The target is human ENPP4, with this sequence: LPPKLLLVSFDGFRADYLKNYEFPHLQNFIKEGVLVEHVKNVFITKTFPNHYSIVTGLYEESHGIVANSMYDAVTKKHFSDSNDKDPFWWNEAVPIWVTNQLQENRSSAAAMWPGTDVPIHDTISSYFMNYNSSVSFEERLNNITMWLNNSNPPVTFATLYWEEPDASGHKYGPEDKENMSRVLKKIDDLIGDLVQRLKMLGLWENLNVIITSDHGMTQCSQDRLINLDSCIDHSYYTLIDLSPVAAILPKINRTEVYNKLKNCSPHMNVYLKEDIPNRFYYQHNDRIQPIILVADEGWTIVLNESSQKLGDHGYDNSLPSMHPFLAAHGPAFHKGYKHSTINIVDIYPMMCHILGLKPHPNNGTFGHTKCLLVDQWCI

The starting nanobody, numbered sequentially along its chain, is: EVQLVESGGGVVQPGRSLRLSCAASGFTFSRYAMHWVRQAPGKGLEWIGNIYHSGSTYYNPSLKSLVTISRDDSTNTLYLQMNSLRAEDTAIYYCARDIWGEARTSFFDYWGKGTLVTVSS

A model of the two together, with the target as the first chain:
């Protein structure tokens, strides 16, 4: 029988939450499997880009989902959370669920993972849910387990997405111990429910399960605002994305816009596209705007207003606060093994290996994750 | 202070058309994408569509042929034109301001109080 894999994301699960809060169910999961303590994600450290990087193994410039808010000047198309279903945006890469279900006698299932309700290269996940944040974790899990248990051809790759702790991290900030403890306890209970459901259905022993996240969260403050309107008249540019990485489309000469912005704040870096640091791998796509502004950690770019967010992400991907974790359990994985760091793009070739799929060209390094796997030499 | 005030709701007979307005103040309206959302009695929120600062519009596929969103930046007003109204279009209709860079939290930072549309013979 082909190996099976369930990939689970809890959005905004900062790596050090594992050390700072109690997770009896997740700790049991890790004890019988593997833990990667830090996953270095891709810049910008936002939800859509990093979820697509996990399933394609590509940096954002290569897969084309370069932010949560995008504009294409040639086609005049807009991308946002409320407008994410045009295949145009997703077609610069081939996600693993497409590759998987095109194999003989295989299908893929998805519960809310970004992009899984979109036909990418004319192929949509074999079983999927249209995105709806109101659908409970239990209903998402019921659908995934039903599809894993009852589908022909069999579901060999499944994804499951949950919005927390990201939503609460924005609302309270990661430093709010009382509220974050309550939220993280609920998430641990959901992980317990997941494991228990898989055991009850007879899936647990032969299913590989990865629990990971797209990014972390940092504390924000009304004391750390950068008022963009105080630096430049809004008539000189079109704003495509605001904070913490602003995307600026000049309406006048690009150099004039740059010069008005470059001394706006000591807490913000201003880059012409060609000057974006190479380590970001964030330059070679037309969807990246001619000027980007990158706020320092914990700083918020605003338009002459206060900010309603107490926590945020999207900052420099070298920041530990932006890093999620990865835990995994199943027949492909060692038991009781801890690993310090991988790159988020490394997850894709590992998943392809587990599923026996030939990976598309990508930026991941299989060698970085081979120590997690029982069938590999790790010395 | 950011304010959004909807108007134009009321009782209307099936098959008729209705235009809703949303008056915006306290911010530079022309810079923001704006949305219409509705909530039928006993139901969850249903996204109707949006309009970007560029004038580009996007609609819920189930409503696309029945609605048109427009904006007038000179009067800071967002509009929703609804045609061929049906009893199932009875709902509270809200306008909402988009926030850049958010995903999967469905976060609109400011909402109006809503205007009730009742489609009844």
């Amino acid at each position: 029988l082909p190996p099976k894999l369930l990939l689970v994301s809890f959005d905004g699960f900062r790596a050090d939450y594992l050390k700072n809060y109690e997770f009896p169910h997740l700790q049991n999961f890790i004890k019988e499997g593997v833990l990667v303590e830090h996953v270095k994600n891709v810049f910008i450290t936002k939800t859509f880009p990093n979820h697509y990087s996990i399933v394609t193994g590509l940096y954002e410039e290569s897969h084309g989902i370069v932010a949560n808010s995008m504009y294409d000047a040639v086609t005049k198309k807009h991308f946002s959370d409320s407008n994410d279903k045009d295949p145009f945006w997703w077609n610069e890469a081939v996600p693993i669920w497409v590759t998987n279900q095109l194999q003989e006698n295989r299908s893929s299932a998805a519960a809310m993972w970004p992009g899984t309700d979109v036909p990418i290269h004319d192929t949509i996940s074999s079983y999927f849910m249209n995105y709806n944040s109101s659908v409970s974790f239990e209903e998402r899990l019921n659908n995934i387990t039903m599809w894993l248990n009852n589908s022909n051809p069999p579901v060999t790759f499944a994804t499951l997405y949950w919005e927390e702790p990201d939503a609460s991290g924005h609302k309270y900030g990661p430093e709010d111990k009382e509220n974050m403890s309550r939220v993280l306890k609920k998430i641990d209970d959901l992980i317990g429910d997941l494991v228990q459901r898989l055991k009850m259905l007879g899936l647990w022993e032969n299913l590989n399960v990865i629990i990971t996240s797209d990014h972390g969260m940092t504390q924000c403050s009304q004391d750390r605002l950068i008022n963009l309107d105080s630096c430049i008249d809004h008539s000189y540019y079109t704003l495509i994305d605001l904070s913490p990485v602003a995307a600026i489309l000049p309406k006048i000469n690009r150099t004039e816009v740059y010069n008005k912005l470059k001394n706006c704040s000591p807490h913000m870096n201003v880059y012409l596209k060609e000057d974006i640091p190479n380590r970001f791998y964030y330059q070679h796509n037309d969807r990246i705007q001619p000027i980007i502004l990158v706020a320092d950690e914990g700083w918020t770019i605003v338009l002459n207003e206060s900010s309603q967010k107490l926590g945020d992400h999207g900052y420099d991907n070298s920041l530990p606060s932006m890093h999620p974790f990865l835990a995994a359990h199943g027949p492909a994985f060692h038991k009781g093994y801890k690993h310090s760091t991988i790159n988020i793009v490394d997850i894709y070739p590992m998943m392809c290996h587990i599923l026996g799929l030939k990976p598309h060209p990508n930026n991941g390094t299989f060698g970085h994750t081979k120590c997690l796997l029982v069938d590999q030499w790790c010395i | 202070e950011v304010q959004l005030v909807e108007s134009g709701g009321g009782v209307v007979q099936p098959g008729r058309s209705l235009r809703l307005s949303c008056a915006a103040s306290g911010f530079t309206f022309s810079r923001y994408a704006m949305h219409w959302v509705r909530q039928a009695p006993g139901k969850g929120l249903e996204w109707i569509g949006n309009i970007y600062h560029s004038g580009s519009t996007y609609y819920n596929p189930s409503l696309k042929s029945l609605v048109t969103i427009s904006r007038d930046d000179s009067t800071n007003t967002l509009y929703l034109q609804m045609n061929s109204l049906r009893a199932e279009d009875t709902a509270i209709y809200y306008c909402a301001r988009d926030i850049w860079g958010e995903a999967r939290t469905s976060f609109f930072d400011y909402w109006g109080k809503g205007t009730l549309v009742t489609v009844s013979s």

All structures and outcomes here come from computation rather than measurement.

We begin with R31K+I99Y, which ranks about level with the starting design. In the binder's CDR1, R31 forms a salt bridge with target D229. Lysine loses that bridge but stays against target H234, Y237 and L303. In CDR3, I99 has no lasting contact, whereas tyrosine hydrogen-bonds to target K309. Neither change is kept, so the starting design remains our template, the best design so far.

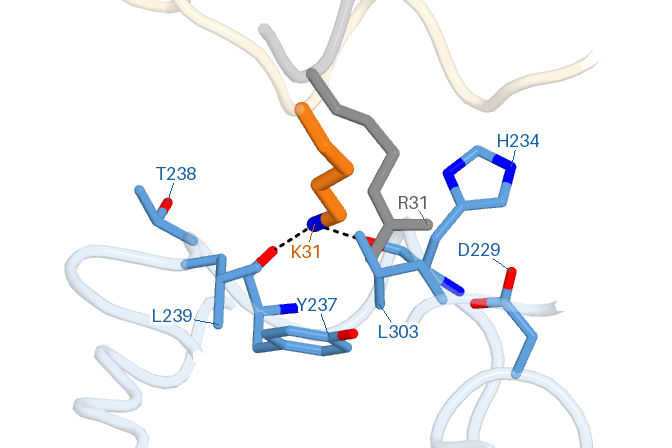
R31K near target D229, H234 and Y237, with the old side chain gray, the new one orange and target residues blue. Throughout, dashed lines are the polar contacts of just the one model drawn; the text counts only contacts that most of the models share.

Next, N50E+I99Y is predicted to bind about as well as the template. N50 in CDR2 only grazes target S82, and the longer glutamate reaches it with a hydrogen bond. Y99 again rests on target K309. The added contacts bring no evident benefit, and the template stands.

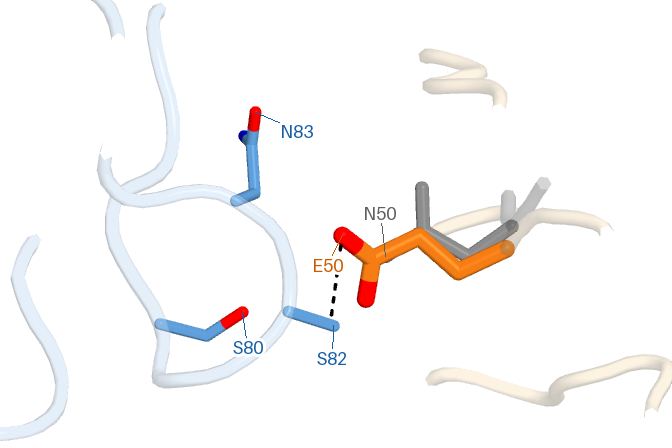
N50E beside target S80, S82 and N83.

With I99Y+T105E, the ranking hardly moves. Y99 lies against target L242 and K309. Glutamate at 105 keeps threonine's contact with target A167 and adds one with E163, but this brings two negative charges together. Packing and repulsion may offset each other. We keep neither change.

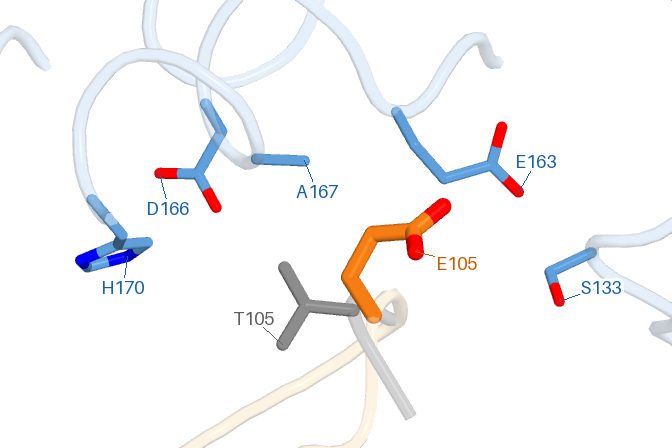
T105E among target E163, D166, A167 and H170.

I99F alone also ties with the template and is set aside. Phenylalanine touches target K309 much as tyrosine does, so a ring here appears to add little, with or without a hydroxyl.

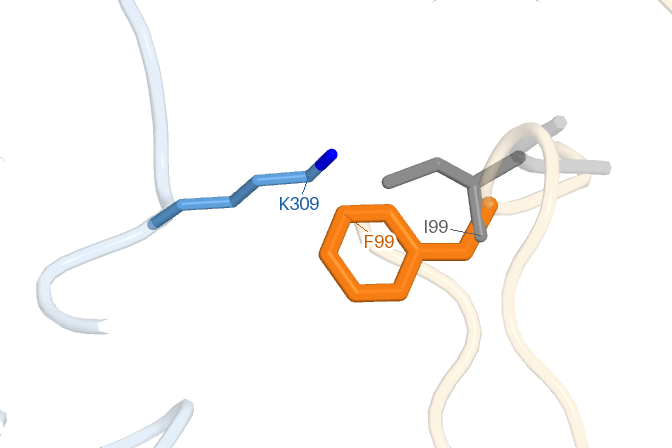
I99F next to target K309.

Now take H53P+S54T+D98H, which ranks far higher and becomes the template. Proline gives up histidine's faint contacts at 53. Threonine keeps serine's hydrogen bond to target H78 and, with its extra methyl group, packs against target Y71 and H78. H98 only brushes target S80 and S82. Elsewhere in CDR2, N50 and Y52 gain hydrogen bonds to target N83, and S56 gains one to the backbone of target K76. A better-seated CDR2 may explain the gain, as may shedding a negative charge at 98, but we cannot separate the three changes.

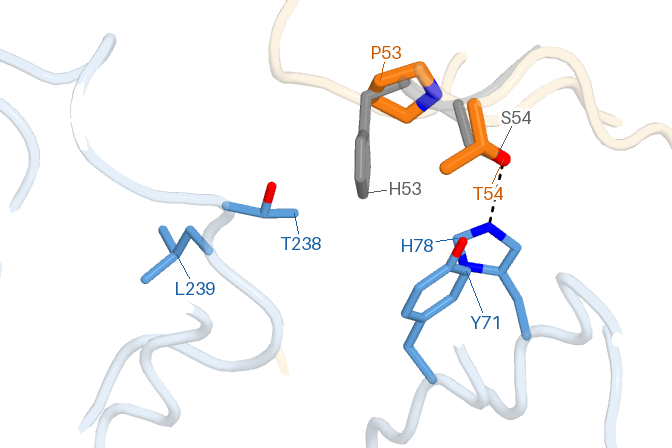
S54T and H53P with target Y71, H78, T238 and L239.

G55D+I99Y is predicted to bind worse, and we drop it. Position 55 makes no stable contact either way, and Y99 again bonds to target K309. Further off, the binder's N50 loses its bond to target N83, while its E102 gains a salt bridge with target K46 but approaches the like-charged D166. These indirect shifts may matter, though the contacts single out no cause.

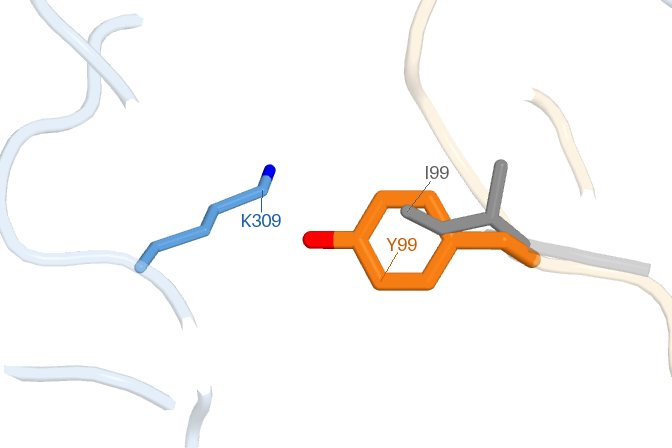
I99Y beside target K309.

The trial of P53H+F107A comes out about even, leaving the template alone. The restored histidine bonds to the backbone of target L239, while alanine gives up most of phenylalanine's packing against target D81 and S82. Unless the effects cancel, neither the proline nor that ring seems essential.

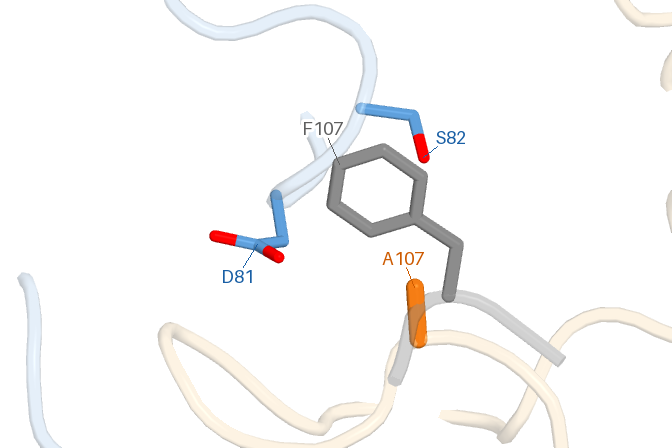
F107A near target D81 and S82.

For T54D+G55D+F107A, predicted binding is essentially unchanged, and the template stays. Aspartate at 54 loses the contact with target Y71 but preserves the hydrogen bond and packing with H78, which may be why it is tolerated. Neither D55 nor A107 holds a contact.

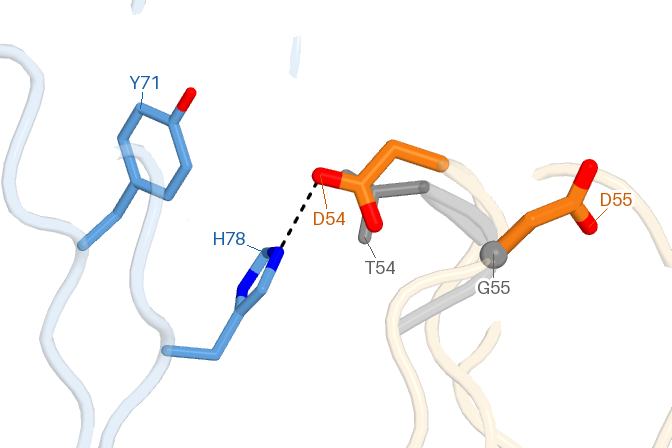
T54D and G55D with target Y71 and H78.

P53Y+T54D+F107A ranks slightly higher, and all three changes enter the template. D54 and A107 behave as before, while tyrosine lies against target H78 and T238, where proline had no lasting contact. That packing could supply the small gain, although this design also differs from the previous trial in retaining G55.

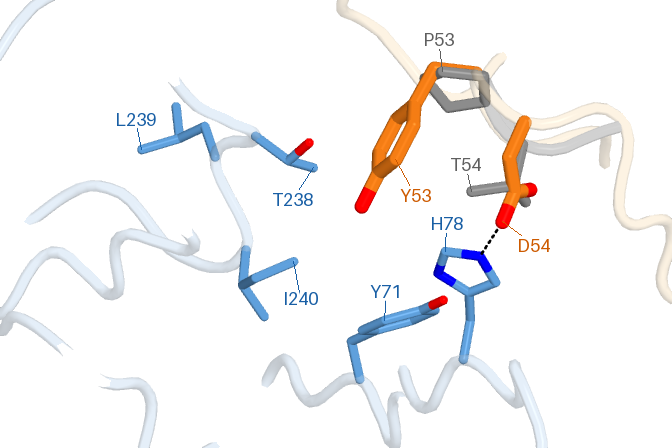
T54D and P53Y near target Y71, H78 and T238.

S30D+Y53H+G55D makes no appreciable difference and is not kept. D30 just grazes target H234, and D55 still has no partner. Histidine at 53 keeps the packing with target T238 but loses that with H78, suggesting that tyrosine's extra contact is dispensable.

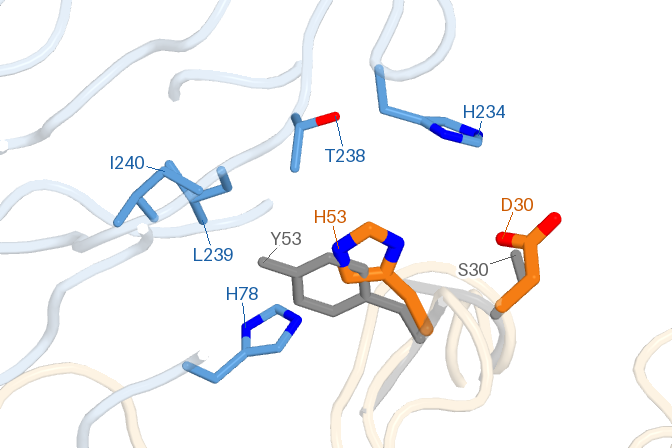
Y53H and S30D with target H78, H234 and T238.

Then comes Y52N+R104W+Y110K, predicted to bind far worse. The binder can no longer be placed reliably, so we can only consider what is removed. Y52 packs against target H78 and bonds to S80 and N83. R104 lies against the target's aromatic F48, Y131 and Y161 and forms salt bridges with its D81 and D84, which tryptophan cannot do. Y110 only skims the surface. The changes at 52 and 104 are thus the likelier causes, though neither is tested alone. We retain the template.

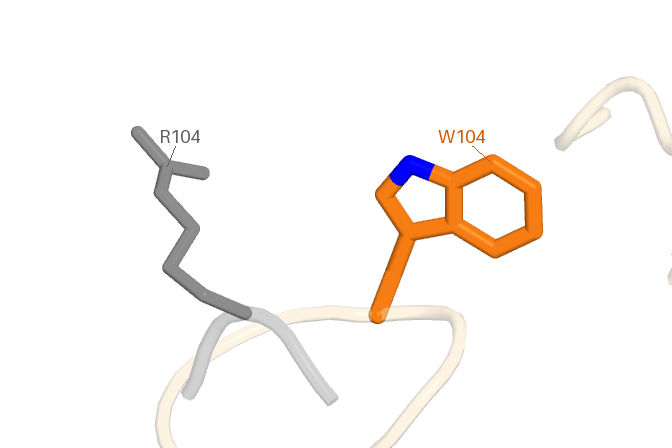
R104W with the old binder laid onto the new pose, where no target residue is close enough to draw.

Y53H+G55D+H98E ranks slightly lower and is discarded. H53 makes only glancing contact with target H78 and T238, D55 makes none that lasts, and glutamate at 98 brushes target S80 as histidine did. The binder's N50 also loses its bond to target N83, and its A103 slips off target N68. A negative charge at 98 may be unwelcome, which would fit the trial containing D98H, but neither trial isolates it.

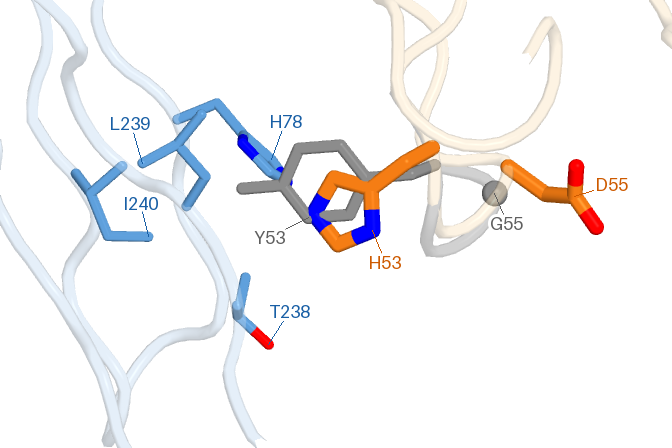
Y53H and G55D near target H78, T238 and L239.

With Y53H+G55D+I99V+A107S, the design is predicted to bind slightly better and becomes the template. H53 again touches only lightly, and neither D55 nor V99 engages the target. The new contact is at 107, where serine's hydroxyl bonds to target D81, something alanine cannot do. Since Y53H+G55D brought no gain in its other combinations, this bond is a plausible explanation, though I99V may contribute.

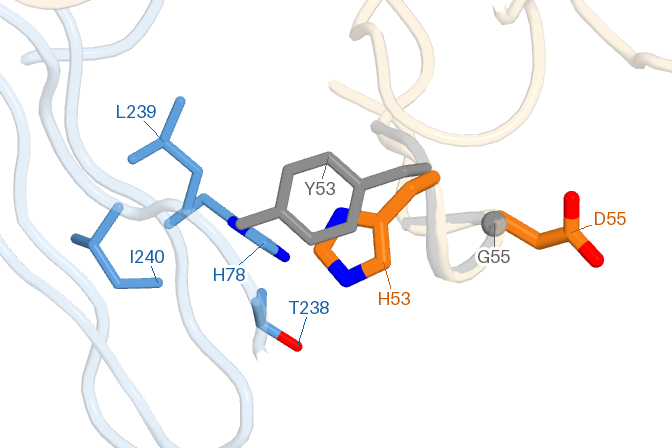
Y53H and G55D alongside target H78, T238, L239 and I240.

R31W leaves the ranking about where it was and is not adopted. Tryptophan gives up arginine's salt bridge to target D229 and hydrogen bond to Y237, but packs against both, as well as target H234 and L303. Broad packing may substitute for the polar contacts, or this position may simply be permissive.

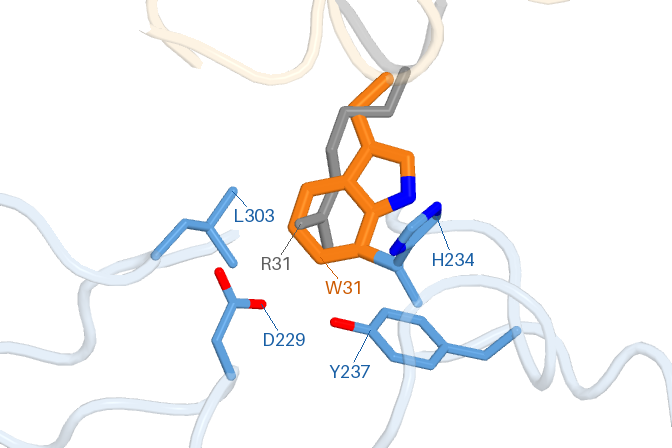
R31W among target D229, H234, Y237 and L303.

The best design therefore carries S54D+G55D+D98H+I99V+F107S relative to the start. It ranks far higher than the starting nanobody, and its interface is predicted with confidence.

Its sequence is: EVQLVESGGGVVQPGRSLRLSCAASGFTFSRYAMHWVRQAPGKGLEWIGNIYHDDSTYYNPSLKSLVTISRDDSTNTLYLQMNSLRAEDTAIYYCARHVWGEARTSSFDYWGKGTLVTVSS

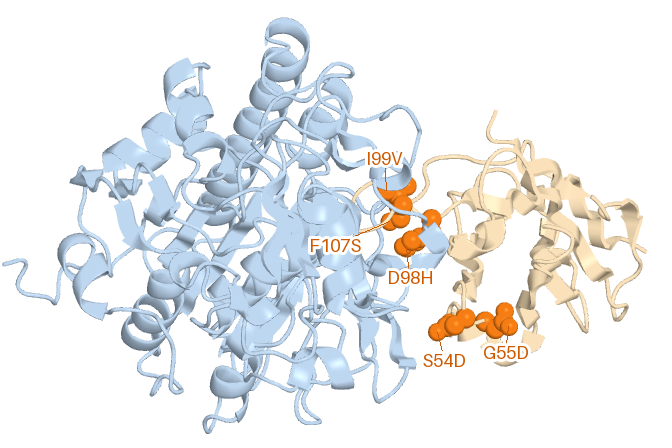
The final complex, with the target pale blue, the binder pale orange and side chains that differ from the start as orange spheres.

So what does ENPP4 want from a binder? The predictions favor a CDR3 that combines packing with complementary charge. W100 lies along target residues L239 to L242, G101 offers its backbone to target K46 and N68, and the small A103 fits against target T47 and F48. R104 meets both aromatic and acidic residues, while R97 and E102 pair with target E305 and K309, respectively. Of these, only R104 is ever changed, so the others' importance is inferred from contacts. At 107, a small hydrogen-bond donor for target D81 appears suitable, and a ring is unnecessary.

In CDR2, the favored designs hold the target's H78 to N83 stretch through N50, Y52 and Y58, with threonine or aspartate at 54 both bonding to and packing against target H78. They also carry histidine rather than an acid at 98. Binder positions 31 and 53 accept varied side chains, and an aromatic residue at 99 adds contact without a predicted gain. Above all, the predictions argue against replacing Y52 and R104 together: keep an aromatic hydrogen-bonding residue at the first and a long, positively charged one at the second.